The target was an ANTAR domain-containing protein from Alphaproteobacteria.

Target sequence: MTRMVTEKALELLTQSVSDIVGSETQIADALLCAVHSGKQTDMAWARMSFDQLESGVRRKVHGRALALAESNTVH

Starting nanobody, numbered sequentially along the chain: QLQLVESGGGLVQAGGSMRLSCAASRNIRLYHMGWHRQAPGKQRELVAKILFDTTDYADSVKGRFTISRDNTKNTVYLQMNSLKVEDTAVYYCAARPGRNSPPYWGQGTQVTVSS

The predicted pose of the binder on its target:
């Protein structure tokens, strides 16, 4: 149960990063690969890449991820 | 693990239209989805790809083909308009977990465009 909730949140974050930053960017691909592999080293790499984003970009990403989560909840 | 089944191919006259479908065995929202084609004696080539809302096309099909997907049905589509004899090929659906990952392939569907 906890793993499924964590995977959903990561999937939403991955889509949000792709929407805001770009689908062809290193960070979007790092997140996408981490979702599919489940490896902690891939997660750490994606986390490090995410932390290097500007704070304004991170806020947009979080806002977009929330919007995606609310959309999924309605349906 | 991921299974892909193409459908919708067949015989069509030049200038005609056809829509291919690729049904996936699981959610495809987080995969790079694509269509490739292979004509007899030629190498398999990328036709179109999609991830989320981002699409890209081979120059030879731009303006004529449109890739789309329906995540609720786990299905990817290729709408092919203004078909040419040169579009005759086996069309394959592909799914990649990452941009440079080895793809999962479907079995292919034959498209034959007659003059």
């Amino acid at each position: 149960m906890t793993r499924m909730v964590t995977e959903k949140a990561l999937e939403l974050l991955t889509q949000s990063v792709s929407d805001i930053v770009g689908s062809e960017t290193q960070i979007a691909d790092a997140l996408l690969c981490a979702v599919h592999s489940g490896k902690q080293t891939d997660m750490a790499w994606a986390r490090m890449s995410f932390d290097q984003l500007e704070s304004g970009v991170r806020r947009k990403v979080h806002g977009r991820a929330l919007a995606l989560a609310e959309s999924n909840t309605v349906h | 693990q991921l299974q892909l089944v193409e459908s919708g191919g067949g015989l069509v006259q030049a200038g005609g239209s056809m829509r291919l479908s690729c049904a996936a065995s699981r959610n495809i929202r987080l995969y790079h989805m694509g269509w490739h084609r292979q004509a007899p004696g030629k190498q398999r080539e990328l036709v179109a790809k999609i991830l989320f809302d981002t699409t890209d096309y081979a120059d030879s099909v731009k303006g004529r083909f449109t890739i789309s997907r329906d995540n609720t049905k786990n299905t990817v589509y290729l709408q092919m308009n203004s078909l040419k004899v040169e579009d005759t090929a086996v069309y394959y659906c592909a799914a990649r977990p990452g941009r440079n990952s080895p793809p999962y392939w479907g079995q292919g569907t034959q498209v034959t465009v007659s003059s």

All structures and outcomes here were computed, with a prediction rather than an experiment deciding each comparison.

The first design carried Asp53→Ser in the binder's CDR2 and, all told, was predicted to bind more strongly than the starting nanobody. Asp53 had placed its negative charge close to that of the target's Asp19, whereas serine only grazed that residue. The gain therefore probably came from relieving repulsion between two carboxylates. This design became the current lead.

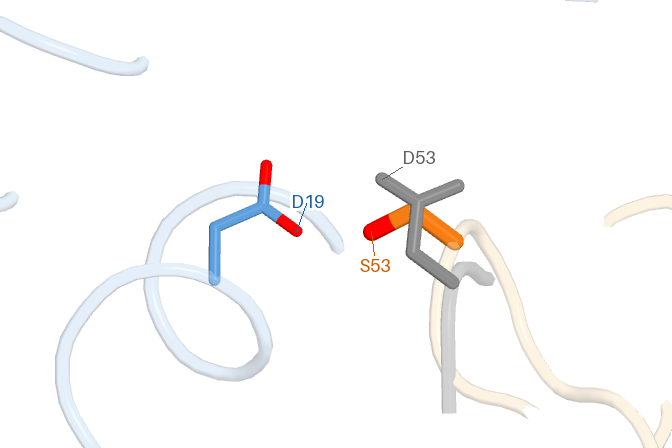
Asp53→Ser beside target Asp19, with the old side chain in gray, the new one in orange and the target in blue. Here and below, any dashes link polar atoms that lie close in one sampled model; the text follows the consensus of the predictions, so the two can differ.

Thr54→Tyr, at the next CDR2 position, gave a design predicted to be a worse binder than the current lead. Threonine had made only glancing contact with the target's Ser23. Tyrosine packed against target Ser18 and Ser23 and formed hydrogen bonds to Asp19 and the backbone of Ser18. These added contacts did not explain the decline, although accommodating a bulky ring may have carried a cost. Thr54 was retained.

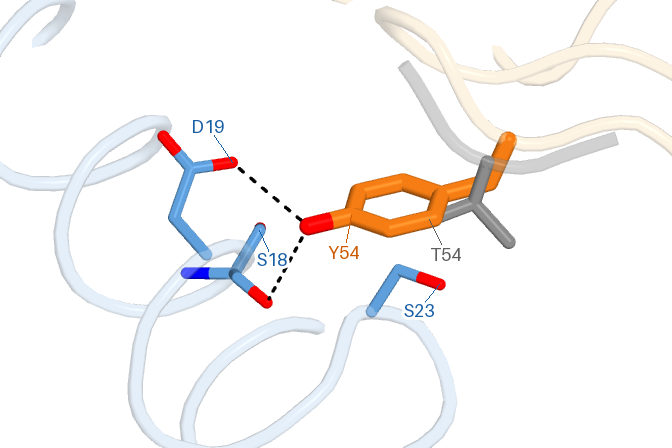
Thr54→Tyr with target residues Ser18, Asp19 and Ser23.

With Tyr31→Leu in CDR1, the design was expected to bind far more weakly than the current lead. The tyrosine had rested against the target's His36, and the leucine variant could not be placed reliably on the target. Leucine is hydrophobic but lacks a flat aromatic face, which suggested that the contact with histidine needed more than a nonpolar side chain. The substitution was dropped.

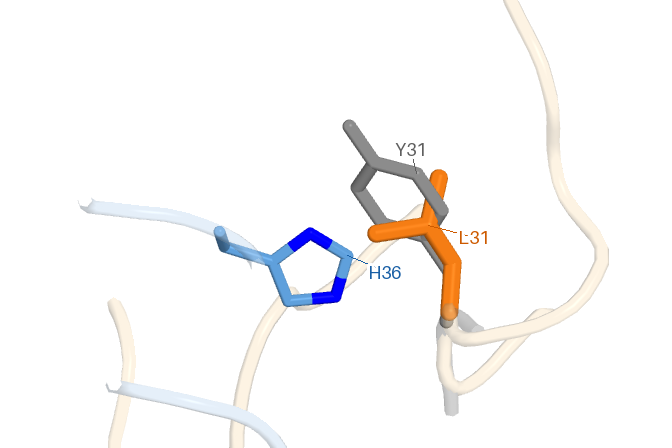
Tyr31→Leu next to the target's His36.

Arg29→Val, also in CDR1, made a far worse predicted binder than the current lead. Although it lay near the like charge of the target's Lys8, the arginine had formed a salt bridge with target Glu11, hydrogen-bonded to Gln15 and leaned against Val74 and His75. No dependable binding arrangement emerged with valine, whose short, uncharged side chain presumably could not replace those interactions. Arg29 stayed.

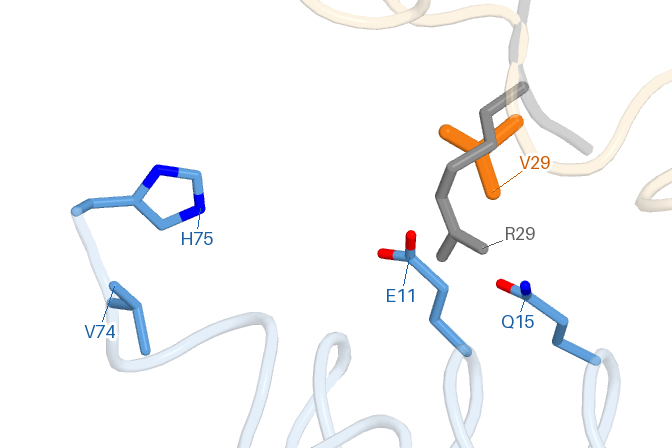
Arg29→Val with target residues Glu11, Gln15, Val74 and His75.

On balance, the design bearing Tyr31→Phe in CDR1 was predicted to bind about as strongly as the current lead. Phenylalanine lay against the target's His36, as tyrosine had. Because the two side chains differ only by a hydroxyl group, the comparison implied that the ring supplied the useful contact and the hydroxyl added little. The current lead kept its tyrosine.

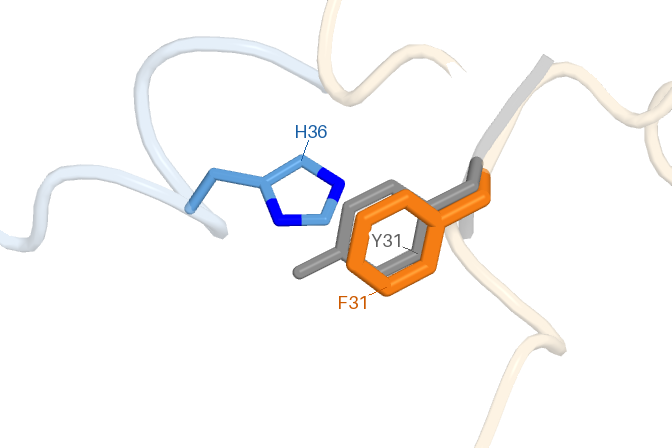
Tyr31→Phe alongside the target's His36.

The prediction for Arg29→Tyr in CDR1 was a poorer binder than the current lead. Arginine's contacts with target Glu11, Gln15, Val74 and His75 could not be compared with new ones, because the variant's position on the target was uncertain. Tyrosine is large and can donate a hydrogen bond, but like valine it is uncharged. Both results pointed to a need for a positive charge within reach of Glu11, and arginine was again retained.

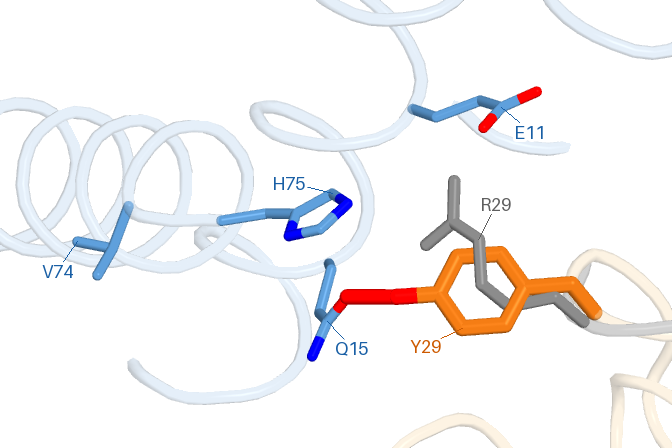
Arg29→Tyr among the target's Glu11, Gln15, Val74 and His75.

Phe52→Ser in CDR2 was expected to leave binding much weaker than in the current lead. The phenyl ring had lain across Thr14, Gln15 and Ser18 on a target helix, and with serine no trustworthy complex was obtained. Even polar residues offer carbon atoms for a ring to pack against, and serine was probably too small to cover that surface. The design was set aside.

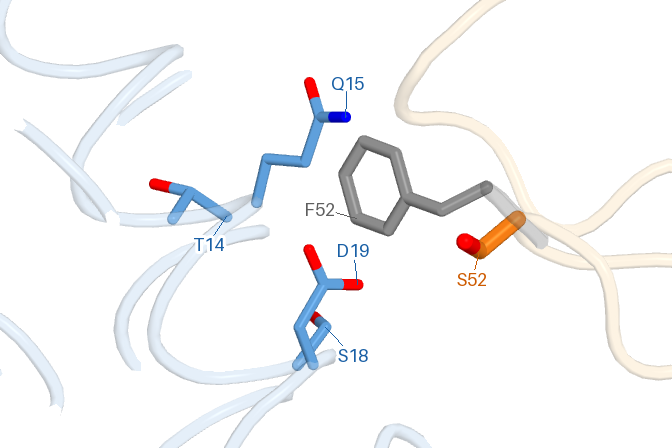
Phe52→Ser with target residues Thr14, Gln15, Ser18 and Asp19.

The His32→Arg design, altered in CDR1, was modelled as a better binder than the current lead. Histidine had simply packed against the target's Leu32. Arginine kept that contact while adding salt bridges to target Glu24 and Asp29 and a hydrogen bond to the backbone of Ser23. Elsewhere, binder Arg99 gained a salt bridge with Asp29, and binder Pro97 lost its backbone hydrogen bond to target His36. A long, positive side chain appeared to suit this acidic patch, and the design, carrying Ser53 and Arg32, became the current lead.

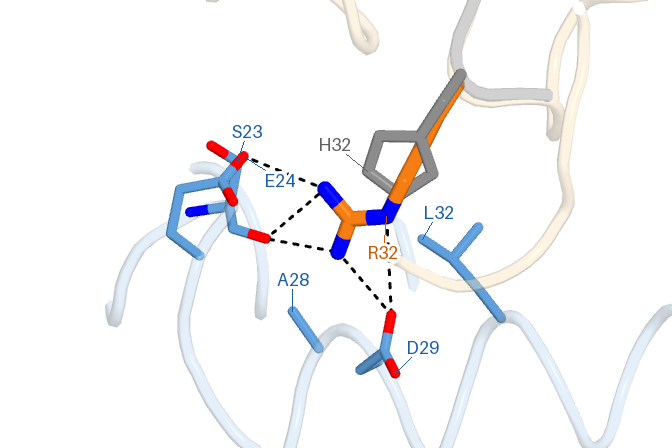
His32→Arg with the target's Ser23, Glu24, Ala28, Asp29 and Leu32.

Overall, the design with Arg99→Tyr in CDR3 was predicted to bind more weakly than the current lead. Tyrosine preserved the packing against target Glu24 and Asp29 and the backbone hydrogen bond to Asp29, and it made its own hydrogen bond to Glu24. Gone were arginine's salt bridge with Asp29, its hydrogen bond to the Glu24 backbone and its contact with target Thr25. The loss of charge beside two acidic residues was a plausible cause, and Arg99 was kept.

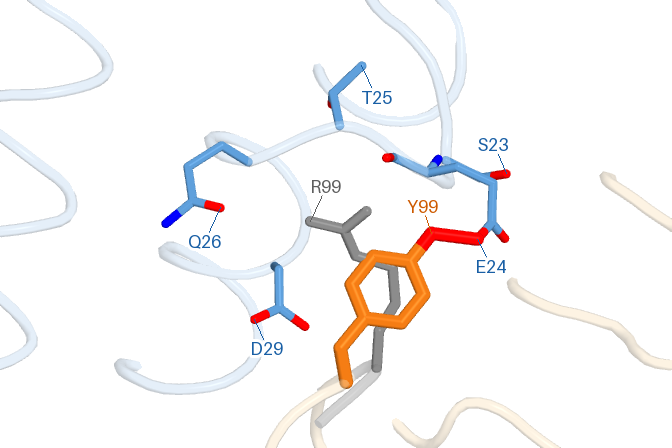
Arg99→Tyr with target residues Ser23, Glu24, Thr25, Gln26 and Asp29.

For Arg32→Phe in CDR1, the computed result was a far worse binder than the current lead. The variant had no well-defined placement on the target. A phenyl ring might in principle touch the target's Leu32, but it could not reproduce arginine's salt bridges to target Glu24 and Asp29 or its hydrogen bond to the Ser23 backbone. Arginine's advantage over both histidine and phenylalanine suggested that charge and reach mattered here, and it remained in place.

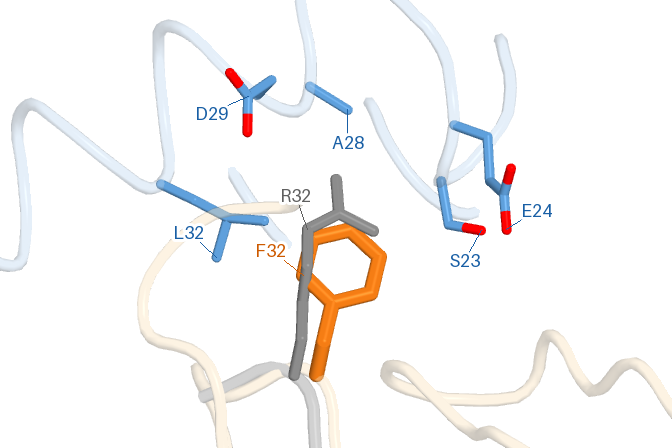
Arg32→Phe near the target's Ser23, Glu24, Ala28, Asp29 and Leu32.

Compared with the current lead, the design carrying Phe52→Leu in CDR2 was expected to bind far more weakly. Leucine still met the target's Thr14 and Gln15 but no longer packed against Ser18. That was a modest change in contacts for so large an effect. Taken with the serine result, it suggested that this stretch of helix called for the breadth of an aromatic ring, so hydrophobicity alone seemed insufficient. Phe52 was retained.

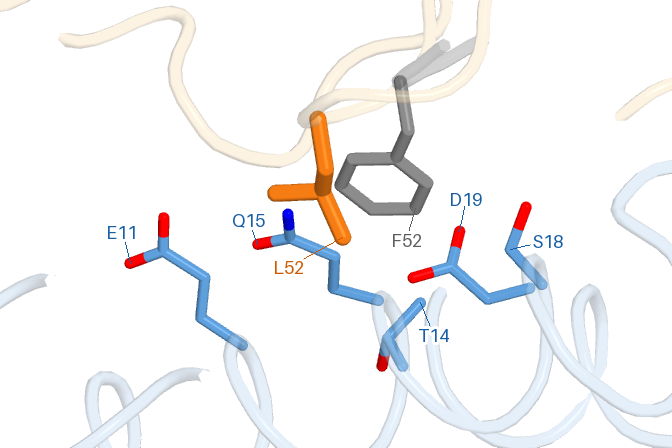
Phe52→Leu with target residues Glu11, Thr14, Gln15, Ser18 and Asp19.

Tyr31→His in CDR1 made a worse predicted binder than the current lead. Both side chains rested against the target's His36, so the contacts alone did not account for the difference. Histidine's ring is smaller and more polar, and the series at this position was consistent with a preference for a six-membered aromatic ring: phenylalanine matched tyrosine, histidine fell short and leucine fell far short. Tyr31 stayed.

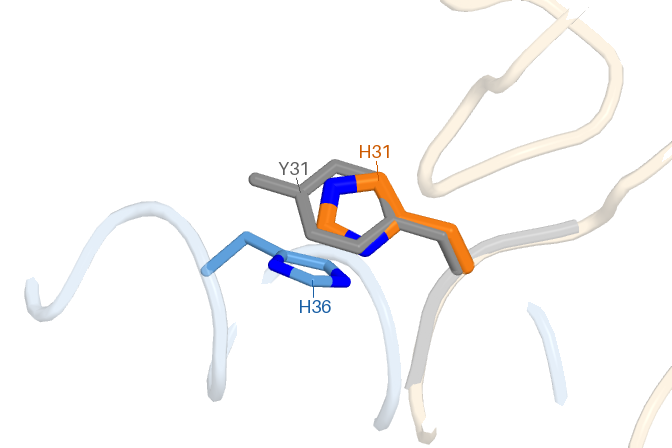
Tyr31→His beside the target's His36.

All told, the design with Gly98→Thr in CDR3 was predicted to bind more strongly than the current lead. Glycine, having no side chain, had scarcely reached the target's Asp29 and Cys33. Threonine packed against both and against target Leu32, although binder Leu30 lost its own contact with that leucine. The small branched side chain probably filled space left open along the helix. Thr98 joined Ser53 and Arg32 in the current lead.

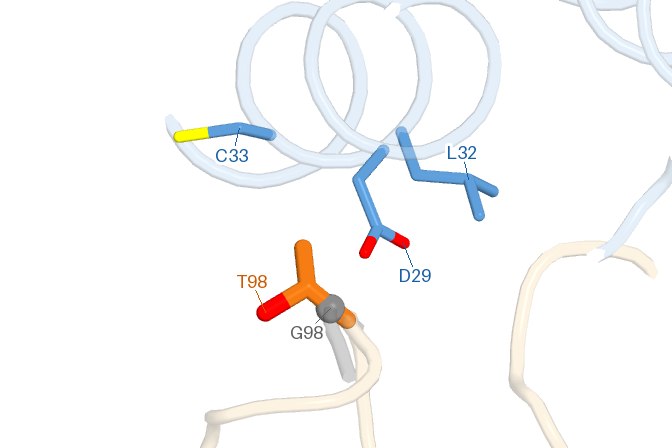
Gly98→Thr with target residues Asp29, Leu32 and Cys33.

Leu30→His in CDR1 was, by prediction, an essentially neutral change to the current lead. Like leucine, histidine packed against the target's Glu11 and Val35 and kept a backbone hydrogen bond to His36. Elsewhere, binder Arg29 lost its salt bridge with Glu11 and binder Thr98 its contact with target Leu32. The contacts left unexplained why these losses had no evident cost. The substitution was not carried forward.

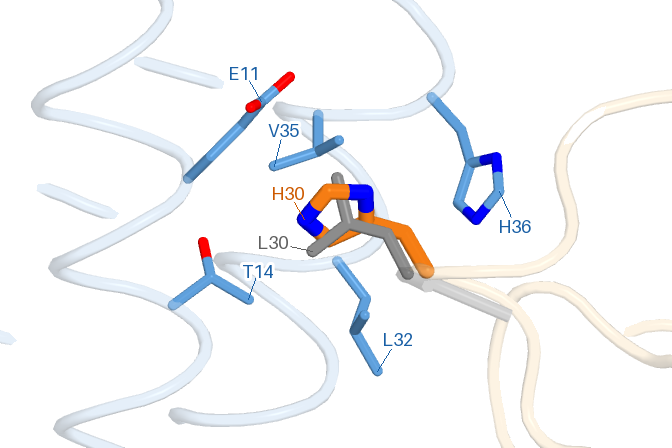
Leu30→His with the target's Glu11, Thr14, Leu32, Val35 and His36.

With Thr54→Glu in CDR2, weaker binding was expected than with the current lead. Threonine by then packed against the target's Ser23, whereas glutamate hydrogen-bonded to that residue's side chain and backbone. Binder Leu30 regained contact with target Leu32, while binder Arg99 lost contact with target Thr25. A new negative charge near an acidic surface may have been unfavorable, but the tyrosine result suggested a broader preference for a compact residue here. Thr54 was kept.

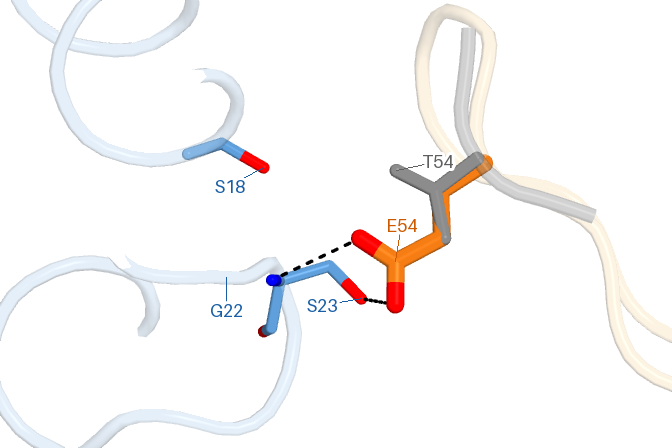
Thr54→Glu with target residues Ser18, Gly22 and Ser23.

The Leu30→Met design, altered in CDR1, was computed to be a better binder than the current lead. Methionine preserved the packing against target Glu11 and Val35 and the backbone hydrogen bond to His36, and it also reached target Thr14. Neither leucine nor histidine had made that contact, so the benefit plausibly came from the reach of a flexible, unbranched side chain. The substitution was adopted.

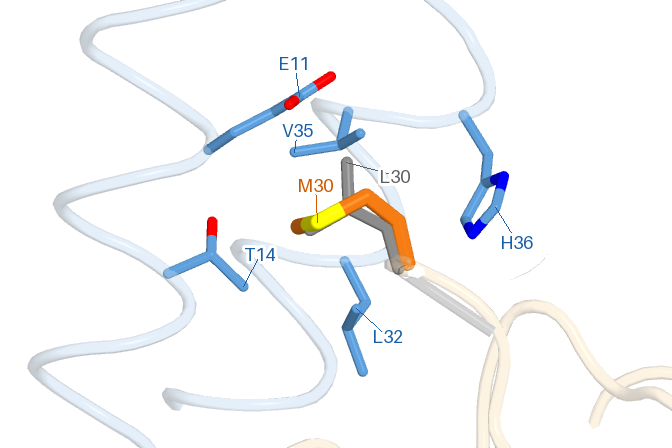
Leu30→Met among the target's Glu11, Thr14, Leu32, Val35 and His36.

The best design overall was Leu30→Met/His32→Arg/Asp53→Ser/Gly98→Thr. It was predicted to bind far better than the starting nanobody, and its interface was modelled with confidence.

Final sequence: QLQLVESGGGLVQAGGSMRLSCAASRNIRMYRMGWHRQAPGKQRELVAKILFSTTDYADSVKGRFTISRDNTKNTVYLQMNSLKVEDTAVYYCAARPTRNSPPYWGQGTQVTVSS

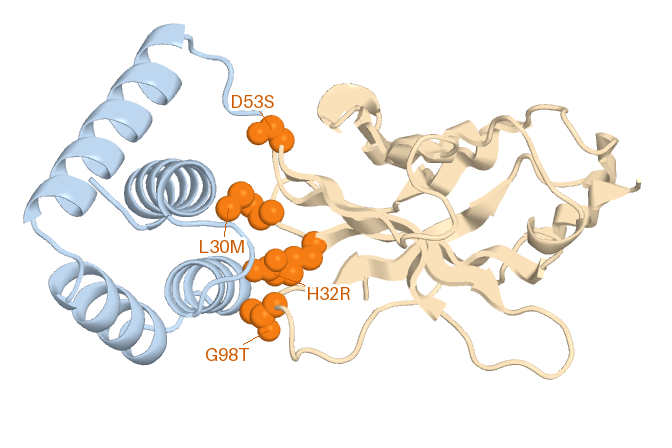
The whole final complex, with the target in pale blue, the binder in pale orange and the side chains that differ from the start as orange spheres.

The predictions favored a binder that met the target's acidic residues with long, positive side chains. Binder Arg32 and Arg99 engaged the patch formed by target Glu24 and Asp29, and binder Arg29 paired with target Glu11. The binder's Lys49 also formed a salt bridge with Glu24, although it was never varied.

They also favored close packing along the target's helices. On the binder, this meant phenylalanine at position 52 against target Thr14, Gln15 and Ser18, and tyrosine or phenylalanine at 31 against target His36. Flexible methionine did best at 30, and threonine improved on glycine at 98. Small, neutral residues were preferred at binder positions 53 and 54.

The predictions disfavored acidic side chains at 53 or 54, a bulky ring at 54, uncharged replacements for the arginines at 29, 32 and 99, and loss of the six-membered rings at 31 and 52. Extra hydrogen bonds were not enough in themselves, since both substitutions at position 54 added them and both were predicted to weaken binding.